Target, an acylphosphatase from the pseudomallei group: MSGDDLDERIETYYVRVRGVVQGVGFRHATVREAHALKLRGWVANLDDGSVEAMLQGSAPQIDRMLAWLRHGPPAAHVTEVTFEEHRTDKRFERFQQH

Starting binder, a 123-residue nanobody: EVQLVESGGGVVQPGRSLRLSCAASGFRSRRYVLHWVRQAPGKGLEWIGNIFLSLEIDYNPSLKSLVTISRDDSTNTLYLQMNSLRAEDTAIYYCARSNGFNLDNPGKGLDSWGKGTLVTVSS

Co-folded model of the target and the binder:
């Protein structure tokens, strides 16, 4: 049994990113990175200044996105990333900025 | 059930090395940040460091020269290697997890803890 079967399983994660993360191109950069990684879901700003995202894809795709979100685009200053599995049957068809 | 079980503690002489283990079960440890934290007698909690997958290992700067954190994903085990132990390293050593990382306050947000393993450094 290889790890490839686990890599093909679709997972969904809710993510919150805090810091200087709005007004710095964070959402646009997240969409670009998600497309490059072939992830589905969405990214949005919250009223408290944080960014939230829903990430759907394989385990390796999500791993790479979580690592990227720790840093963000050059103008961002990320101080906290939280992530939690979101159990759902929903399948997103693209990755959208909200 | 989420479980984190530390082992490898005991009484050691100053100058010796010791490796602690933390066996993780009941969750997919690849999806969590795993931490080592210690508490010396009469002191508060001191964050030692954390590890997330193969991406990054973060250390408390004051302890970085003394410790190495590693993990073995095949056995779901976290390790803490400590070298050149001193009396001030006497503490209960805990492993813990979090659902993410805080780059300004790395020990914040720990939601599950082991019961700890006691290390006593004594001549």
């Amino acid at each position: 049994m290889s790890g490839d079967d686990l890599d093909e399983r679709i997972e969904t994660y809710y993510v919150r990113v805090r810091g200087v993360v709005q007004g710095v191109g964070f959402r646009h950069a997240t969409v670009r990175e998600a497309h490059a990684l072939k992830l589905r879901g969405w990214v949005a700003n919250l009223d408290d200044g944080s960014v939230e995202a829903m990430l759907q894809g394989s385990a390796p795709q999500i791993d790479r996105m979580l690592a990227w979100l720790r840093h963000g685009p050059p103008a961002a200053h990320v101080t906290e990333v939280t992530f939690e599995e979101h159990r759902t049957d929903k399948r997103f068809e693209r990755f959208q900025q909200h | 059930e989420v479980q984190l079980v530390e082992s490898g503690g005991g009484v050691v002489q100053p100058g010796r090395s010791l490796r602690l283990s933390c066996a993780a079960s009941g969750f997919r440890s690849r999806r969590y940040v795993l931490h080592w934290v210690r508490q010396a007698p009469g002191k508060g909690l001191e964050w030692i460091g954390n590890i997330f997958l193969s991406l990054e290992i973060d250390y408390n700067p004051s302890l970085k020269s003394l410790v190495t954190i590693s993990r073995d994903d095949s056995t779901n085990t976290l390790y803490l290697q400590m070298n050149s132990l001193r009396a001030e390293d006497t503490a209960i050593y805990y492993c813990a997890r979090s659902n993410g990382f805080n780059l300004d306050n790395p020990g914040k947000g720990l939601d599950s803890w082991g019961k700890g393993t006691l290390v006593t450094v004594s001549s």

The site spanned a target helix carrying A59, D63, L66 and R70 and a neighbouring strand running from V78 to E85. In the starting design, CDR2 lay against the helix, CDR3 made backbone hydrogen bonds along the strand, and CDR1 arginines paired with target E11 and D63. All structures and binding outcomes here came from computational prediction, and none was measured. Numbering is sequential along each chain and follows no antibody scheme.

## Mutant 1: position 31

The swap was R to F at position 31, in CDR1. The arginine had formed salt bridges with target E11 and D63, and had both packed against and hydrogen-bonded to Y13 and A59. Predicted binding was essentially unchanged, and the starting design remained the baseline. F31 rested on target Y13 and E85, while binder R30 took up contacts with Y13 and A59, perhaps offsetting the lost charge pairs.

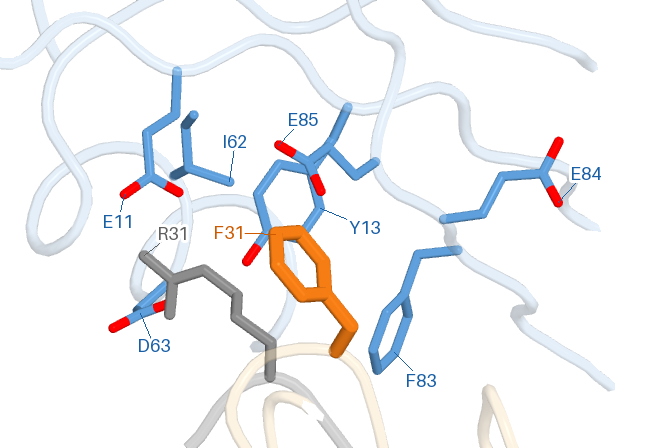
R to F at position 31, with the old side chain gray, the new one orange and target residues, including E11, Y13, D63 and E85, blue. These views use one predicted model apiece and draw its polar contacts as dashes; the text counts only contacts that most of the models share.

## Mutant 2: positions 55 and 56

Two CDR2 swaps came together: L to I at position 55 and E to I at position 56. L55 had no stable contact, whereas E56 had a salt bridge to target R70 and a hydrogen bond to H71. The pair was predicted to boost binding and became the baseline. I56 packed against target A67 and R70, while I55 found no steady partner. Nonpolar cover for the helix may explain the gain, though neither swap was tested alone.

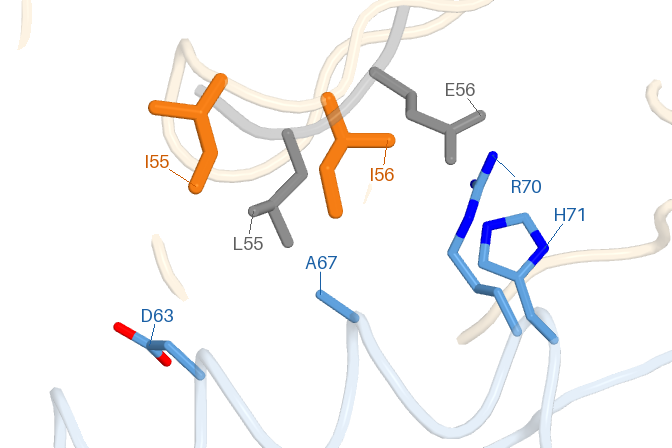
L to I at position 55 and E to I at position 56, beside target D63, A67, R70 and H71.

## Mutant 3: position 33

V to T at position 33 altered a CDR1 residue that only grazed target F83. The predicted effect was negative, so valine stayed. Threonine grazed F83 too, leaving no lost contact to explain the result. Its hydroxyl may have been poorly suited to a spot beside an aromatic ring.

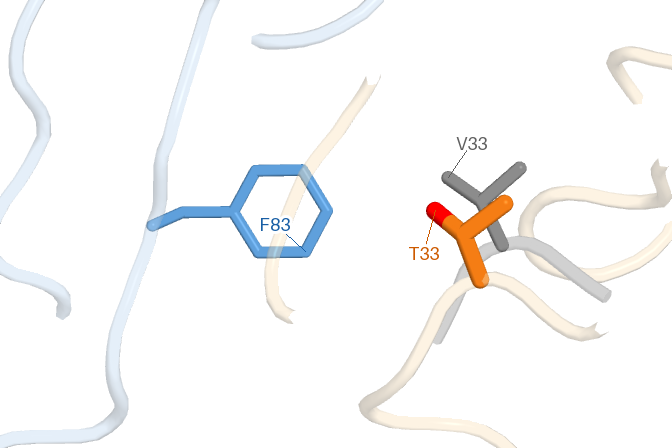
V to T at position 33, near target F83.

## Mutant 4: positions 100 and 101

In CDR3, G to L at position 100 accompanied F to G at position 101. G100 had skimmed target V81, T82 and F83. F101 had leaned on target R70 and F83 and shared a backbone hydrogen bond with V81. This mutant was predicted to weaken binding severely and was dropped. It could not be placed reliably on the target, so its contacts were unknown. Losing the ring, crowding the strand with leucine, or both could have been responsible.

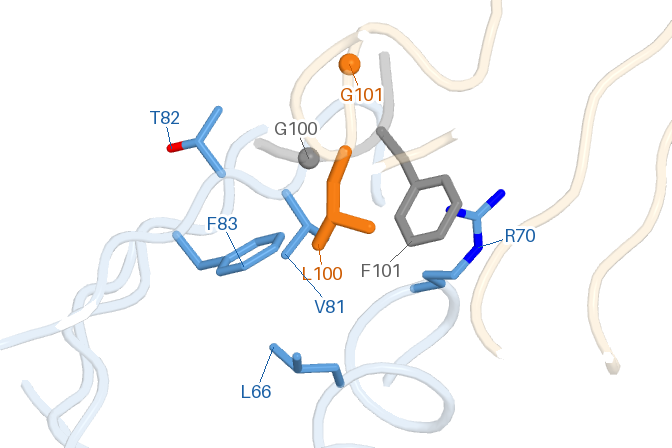
G to L at position 100 and F to G at position 101, with target L66, R70, V81, T82 and F83.

## Mutant 5: position 101

F to W at position 101 enlarged the ring lying against target R70 and F83. The swap was predicted to strengthen binding and was carried forward. W101 kept those contacts and the backbone bond to target V81, and added packing against L66 and V81. The broader indole probably filled the space between helix and strand more completely.

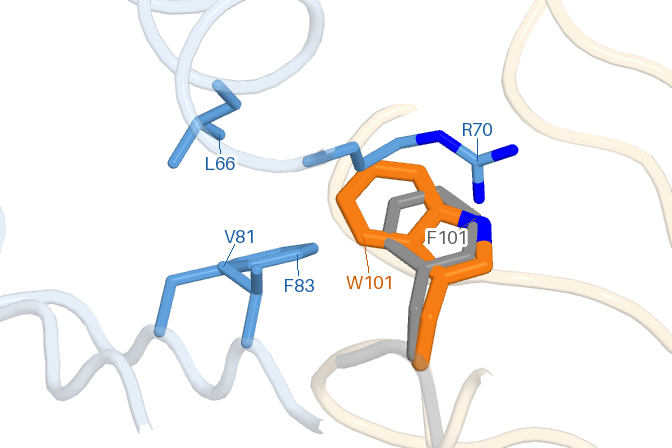
F to W at position 101, among target L66, R70, V81 and F83.

## Mutant 6: position 101

W to I at position 101 put a branched aliphatic side chain where the indole had touched target L66, R70, V81 and F83. The predicted effect was strongly negative, and tryptophan was retained. I101 kept the backbone bond but packed only against target R70, and binder L103 lost its own R70 contact. Hydrophobicity alone seemed insufficient without the reach of a large ring.

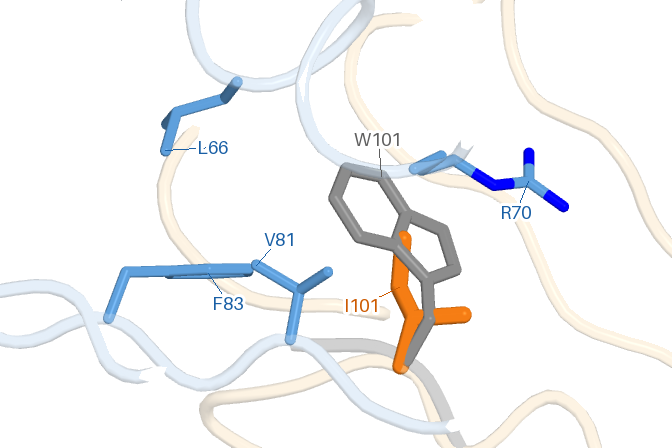
W to I at position 101, among target L66, R70, V81 and F83.

## Mutant 7: position 99

N to R at position 99 changed a CDR3 residue whose backbone hydrogen-bonded to that of target F83. The predicted effect was neutral, and the baseline stood. Arginine made the same bond, although binder R31 lost a hydrogen bond to target Y13. A main-chain contact plausibly left the side chain free to vary.

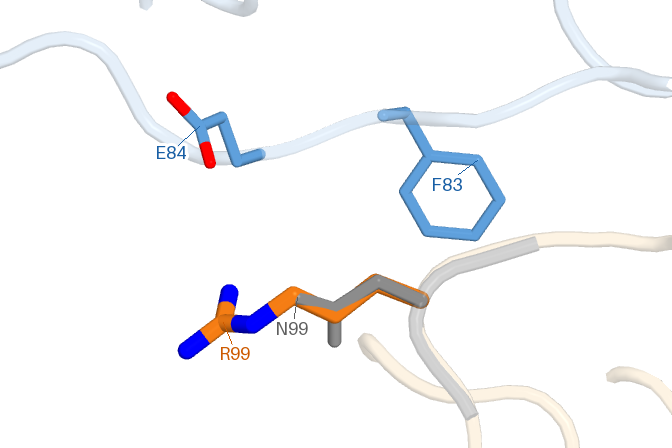
N to R at position 99, next to target F83 and E84.

## Mutant 8: positions 56 and 101

This mutant combined I to L at position 56 with W to F at position 101. I56 had covered target A67 and R70, and W101 had spanned L66, R70, V81 and F83. Together the swaps were predicted to diminish binding, and neither was kept. L56 reached only A67, and F101 gave up packing against L66 and V81. Given mutant 5, the smaller ring probably contributed, while leucine's share remained unclear.

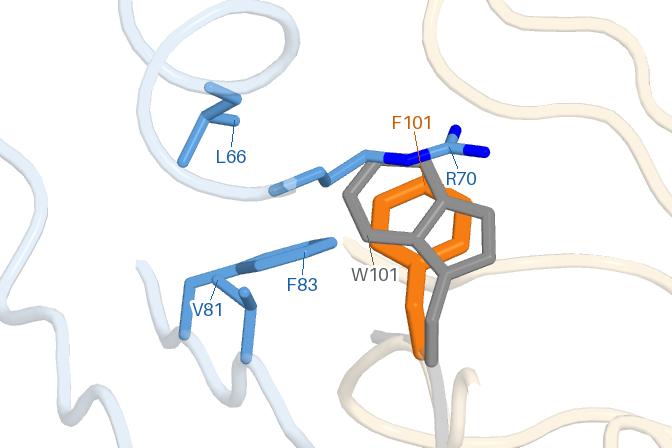
W to F at position 101, with target L66, R70, V81 and F83.

## Mutant 9: position 58

D to E at position 58 lengthened a CDR2 acid that paired with target R70. Predicted binding held steady, and aspartate stayed. Glutamate formed the same salt bridge, suggesting that either length could present the charge to the flexible arginine.

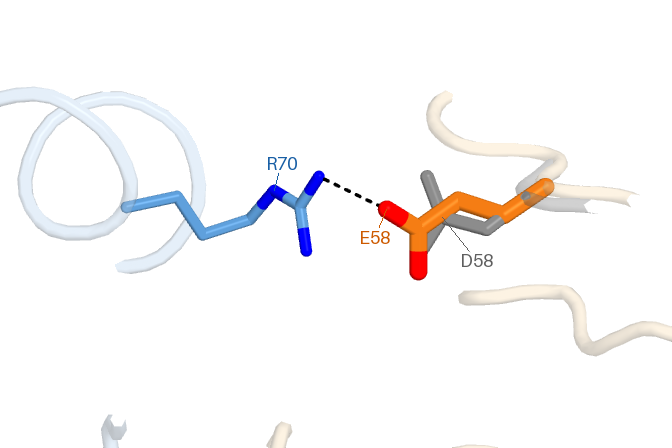
D to E at position 58, beside target R70.

## Mutant 10: positions 54 and 107

S to F at position 54, in CDR2, came with G to L at position 107, in CDR3. Neither old residue had a lasting target contact. The predicted effect was positive, and both swaps entered the baseline. F54 packed against target D7, A59, P60 and D63, and its backbone hydrogen-bonded to D63. Binder R31 shifted from target E11 and Y13 to E85. As L107 made no steady contact, the ring at the start of the helix was the likelier cause, though it was not isolated.

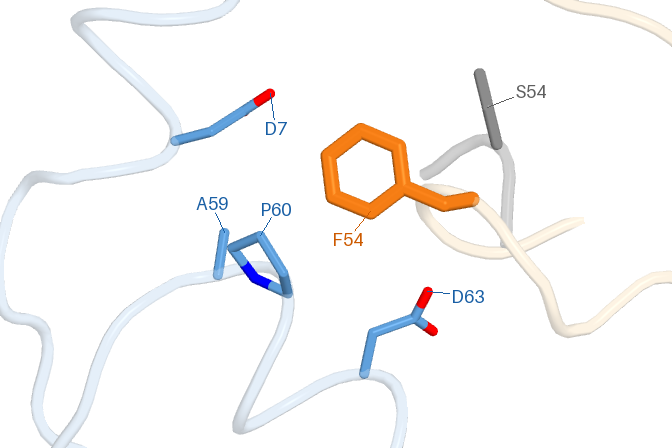
S to F at position 54, with the old binder laid onto the new pose, near target D7, A59, P60 and D63.

## Mutant 11: positions 100 and 103

The CDR3 swaps were G to A at position 100 and L to I at position 103. G100 had brushed the target strand, and L103 had contacted R70, V78 and T79, with a backbone bond to T79. The combination was predicted to weaken binding and was set aside. A100 pressed on target T82, while I103 kept only its T79 contacts. Either crowding at 100 or reduced packing at 103 could account for the loss.

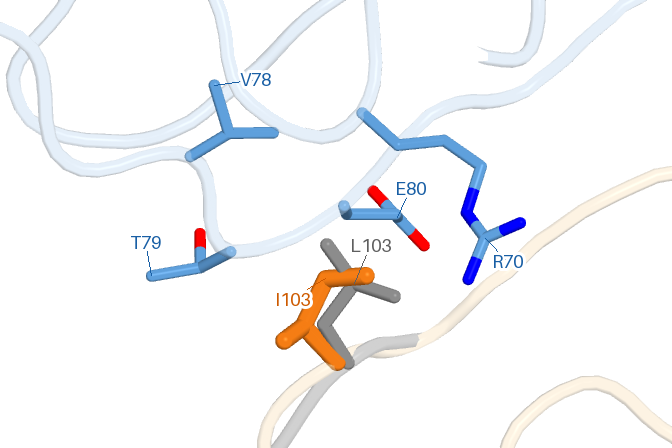
L to I at position 103, with target R70, V78, T79 and E80.

## Mutant 12: position 30

R to Y at position 30 replaced a CDR1 arginine that lay against target L6 and paired with D7. Little change in binding was predicted, and the baseline was kept. Y30 only brushed target E11, and binder F54 lost contact with D7. The arginine's salt bridge apparently contributed little.

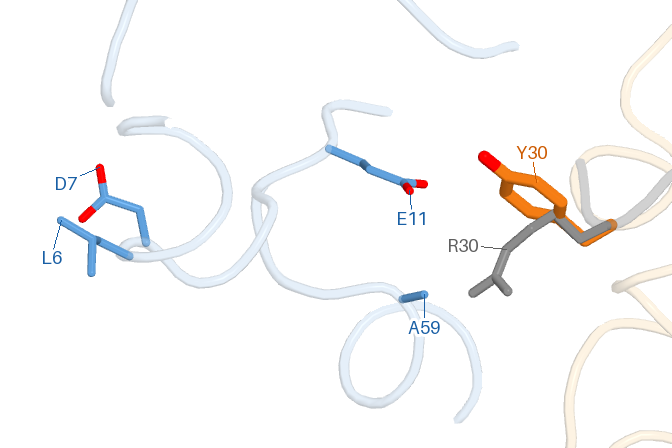
R to Y at position 30, near target L6, D7, E11 and A59.

## Mutant 13: position 100

G to I at position 100 added a side chain where glycine had skimmed target V81, T82 and F83. It was predicted to diminish binding sharply, so glycine stayed. I100 packed against target E80 and T82, and the CDR1 salt bridges rearranged. Despite the added contacts, a branched residue may have crowded the strand or strained a backbone shape that glycine allowed.

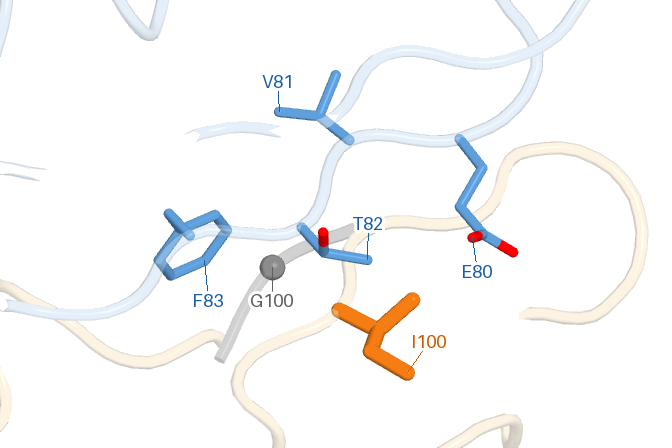
G to I at position 100, along target E80, V81, T82 and F83.

## Mutant 14: positions 56 and 103

I to M at position 56 was paired with L to I at position 103. In this baseline, I56 touched target L66, A67 and R70, and L103 touched R70, V78 and T79. A large negative effect was predicted, and both swaps were discarded. M56 lost L66, I103 kept leucine's partners, and the CDR1 salt bridges shifted. Flexible methionine may have fitted the helix less snugly, but the contacts did not explain so large a drop.

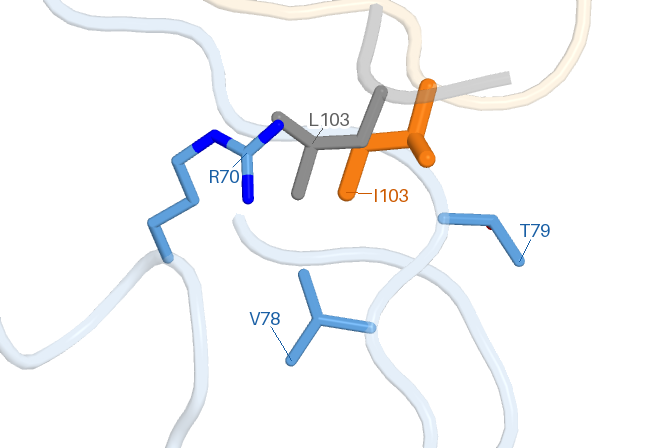
L to I at position 103, beside target R70, V78 and T79.

## Mutant 15: positions 30 and 103

Here R to I at position 30 joined L to I at position 103. R30 had engaged target L6 and D7, and L103 had rested on R70, V78 and T79. Predicted binding stayed about level, leaving the baseline in place. I30 grazed target D63, while I103 held R70 and T79 but not V78. Isoleucine thus looked tolerable at 103, pointing tentatively to the partner swaps as the trouble in mutants 11 and 14.

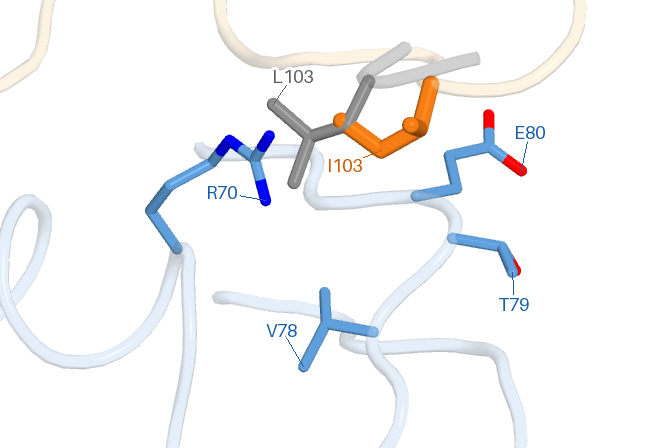
L to I at position 103, near target R70, V78, T79 and E80.

## Mutant 16: position 54

F to K at position 54 exchanged the ring covering target D7, A59, P60 and D63 for a positive charge. The swap was predicted to weaken binding and was not adopted. Lysine found no stable partner despite the acids in that patch, which suggested that packing mattered more there than charge.

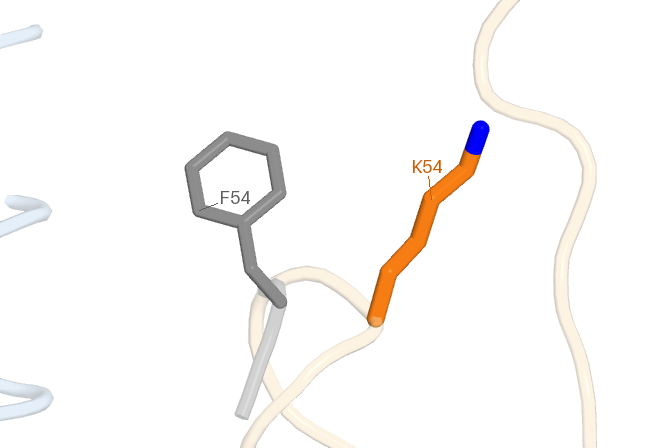
F to K at position 54, with the old binder laid onto the new pose and no target residue close enough to draw.

## Mutant 17: position 28

R to T at position 28 removed a CDR1 charge that sat near the likewise positive target R9. No appreciable effect on binding was predicted, and arginine stayed. T28 made no lasting contact, so any repulsion it relieved was probably minor.

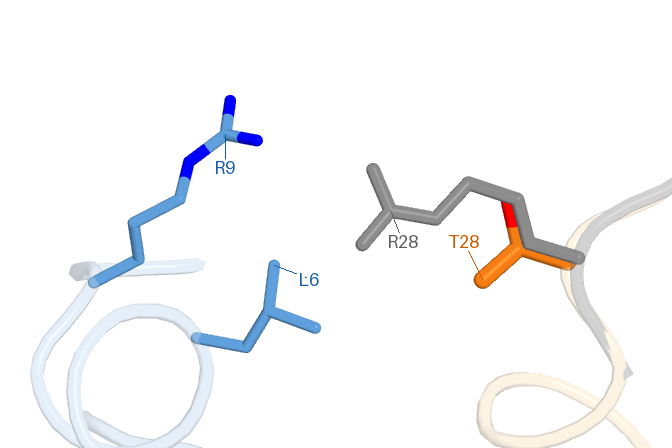
R to T at position 28, near target L6 and R9.

## The best design and what the predictions favored

Mutant 10 ranked best overall: EVQLVESGGGVVQPGRSLRLSCAASGFRSRRYVLHWVRQAPGKGLEWIGNIFLFIIIDYNPSLKSLVTISRDDSTNTLYLQMNSLRAEDTAIYYCARSNGWNLDNPLKGLDSWGKGTLVTVSS

It differed from the start by F54, I55, I56, W101 and L107, and was predicted to bind far more strongly, with a confidently modelled interface.

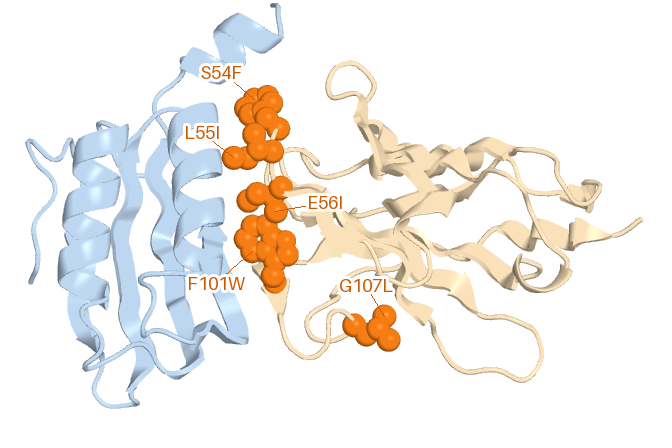
The whole final complex, with the target pale blue, the binder pale orange and side chains that differ from the start as orange spheres.

The predictions favored a binder that covered the target helix with nonpolar side chains while pairing its backbone with the strand through positions 99, 101 and 103. Tryptophan did best at binder position 101, bridging target L66, R70, V81 and F83. Around it, the preferred set was phenylalanine at 54, isoleucine at 56, glycine at 100 and leucine, or possibly isoleucine, at 103. Either acid at 58 paired with target R70, and binder positions 28, 30, 31 and 99 tolerated the swaps tried. The predictions disfavored bulk at 100, loss of the aromatic ring at 101, lysine at 54 and polar threonine at 33.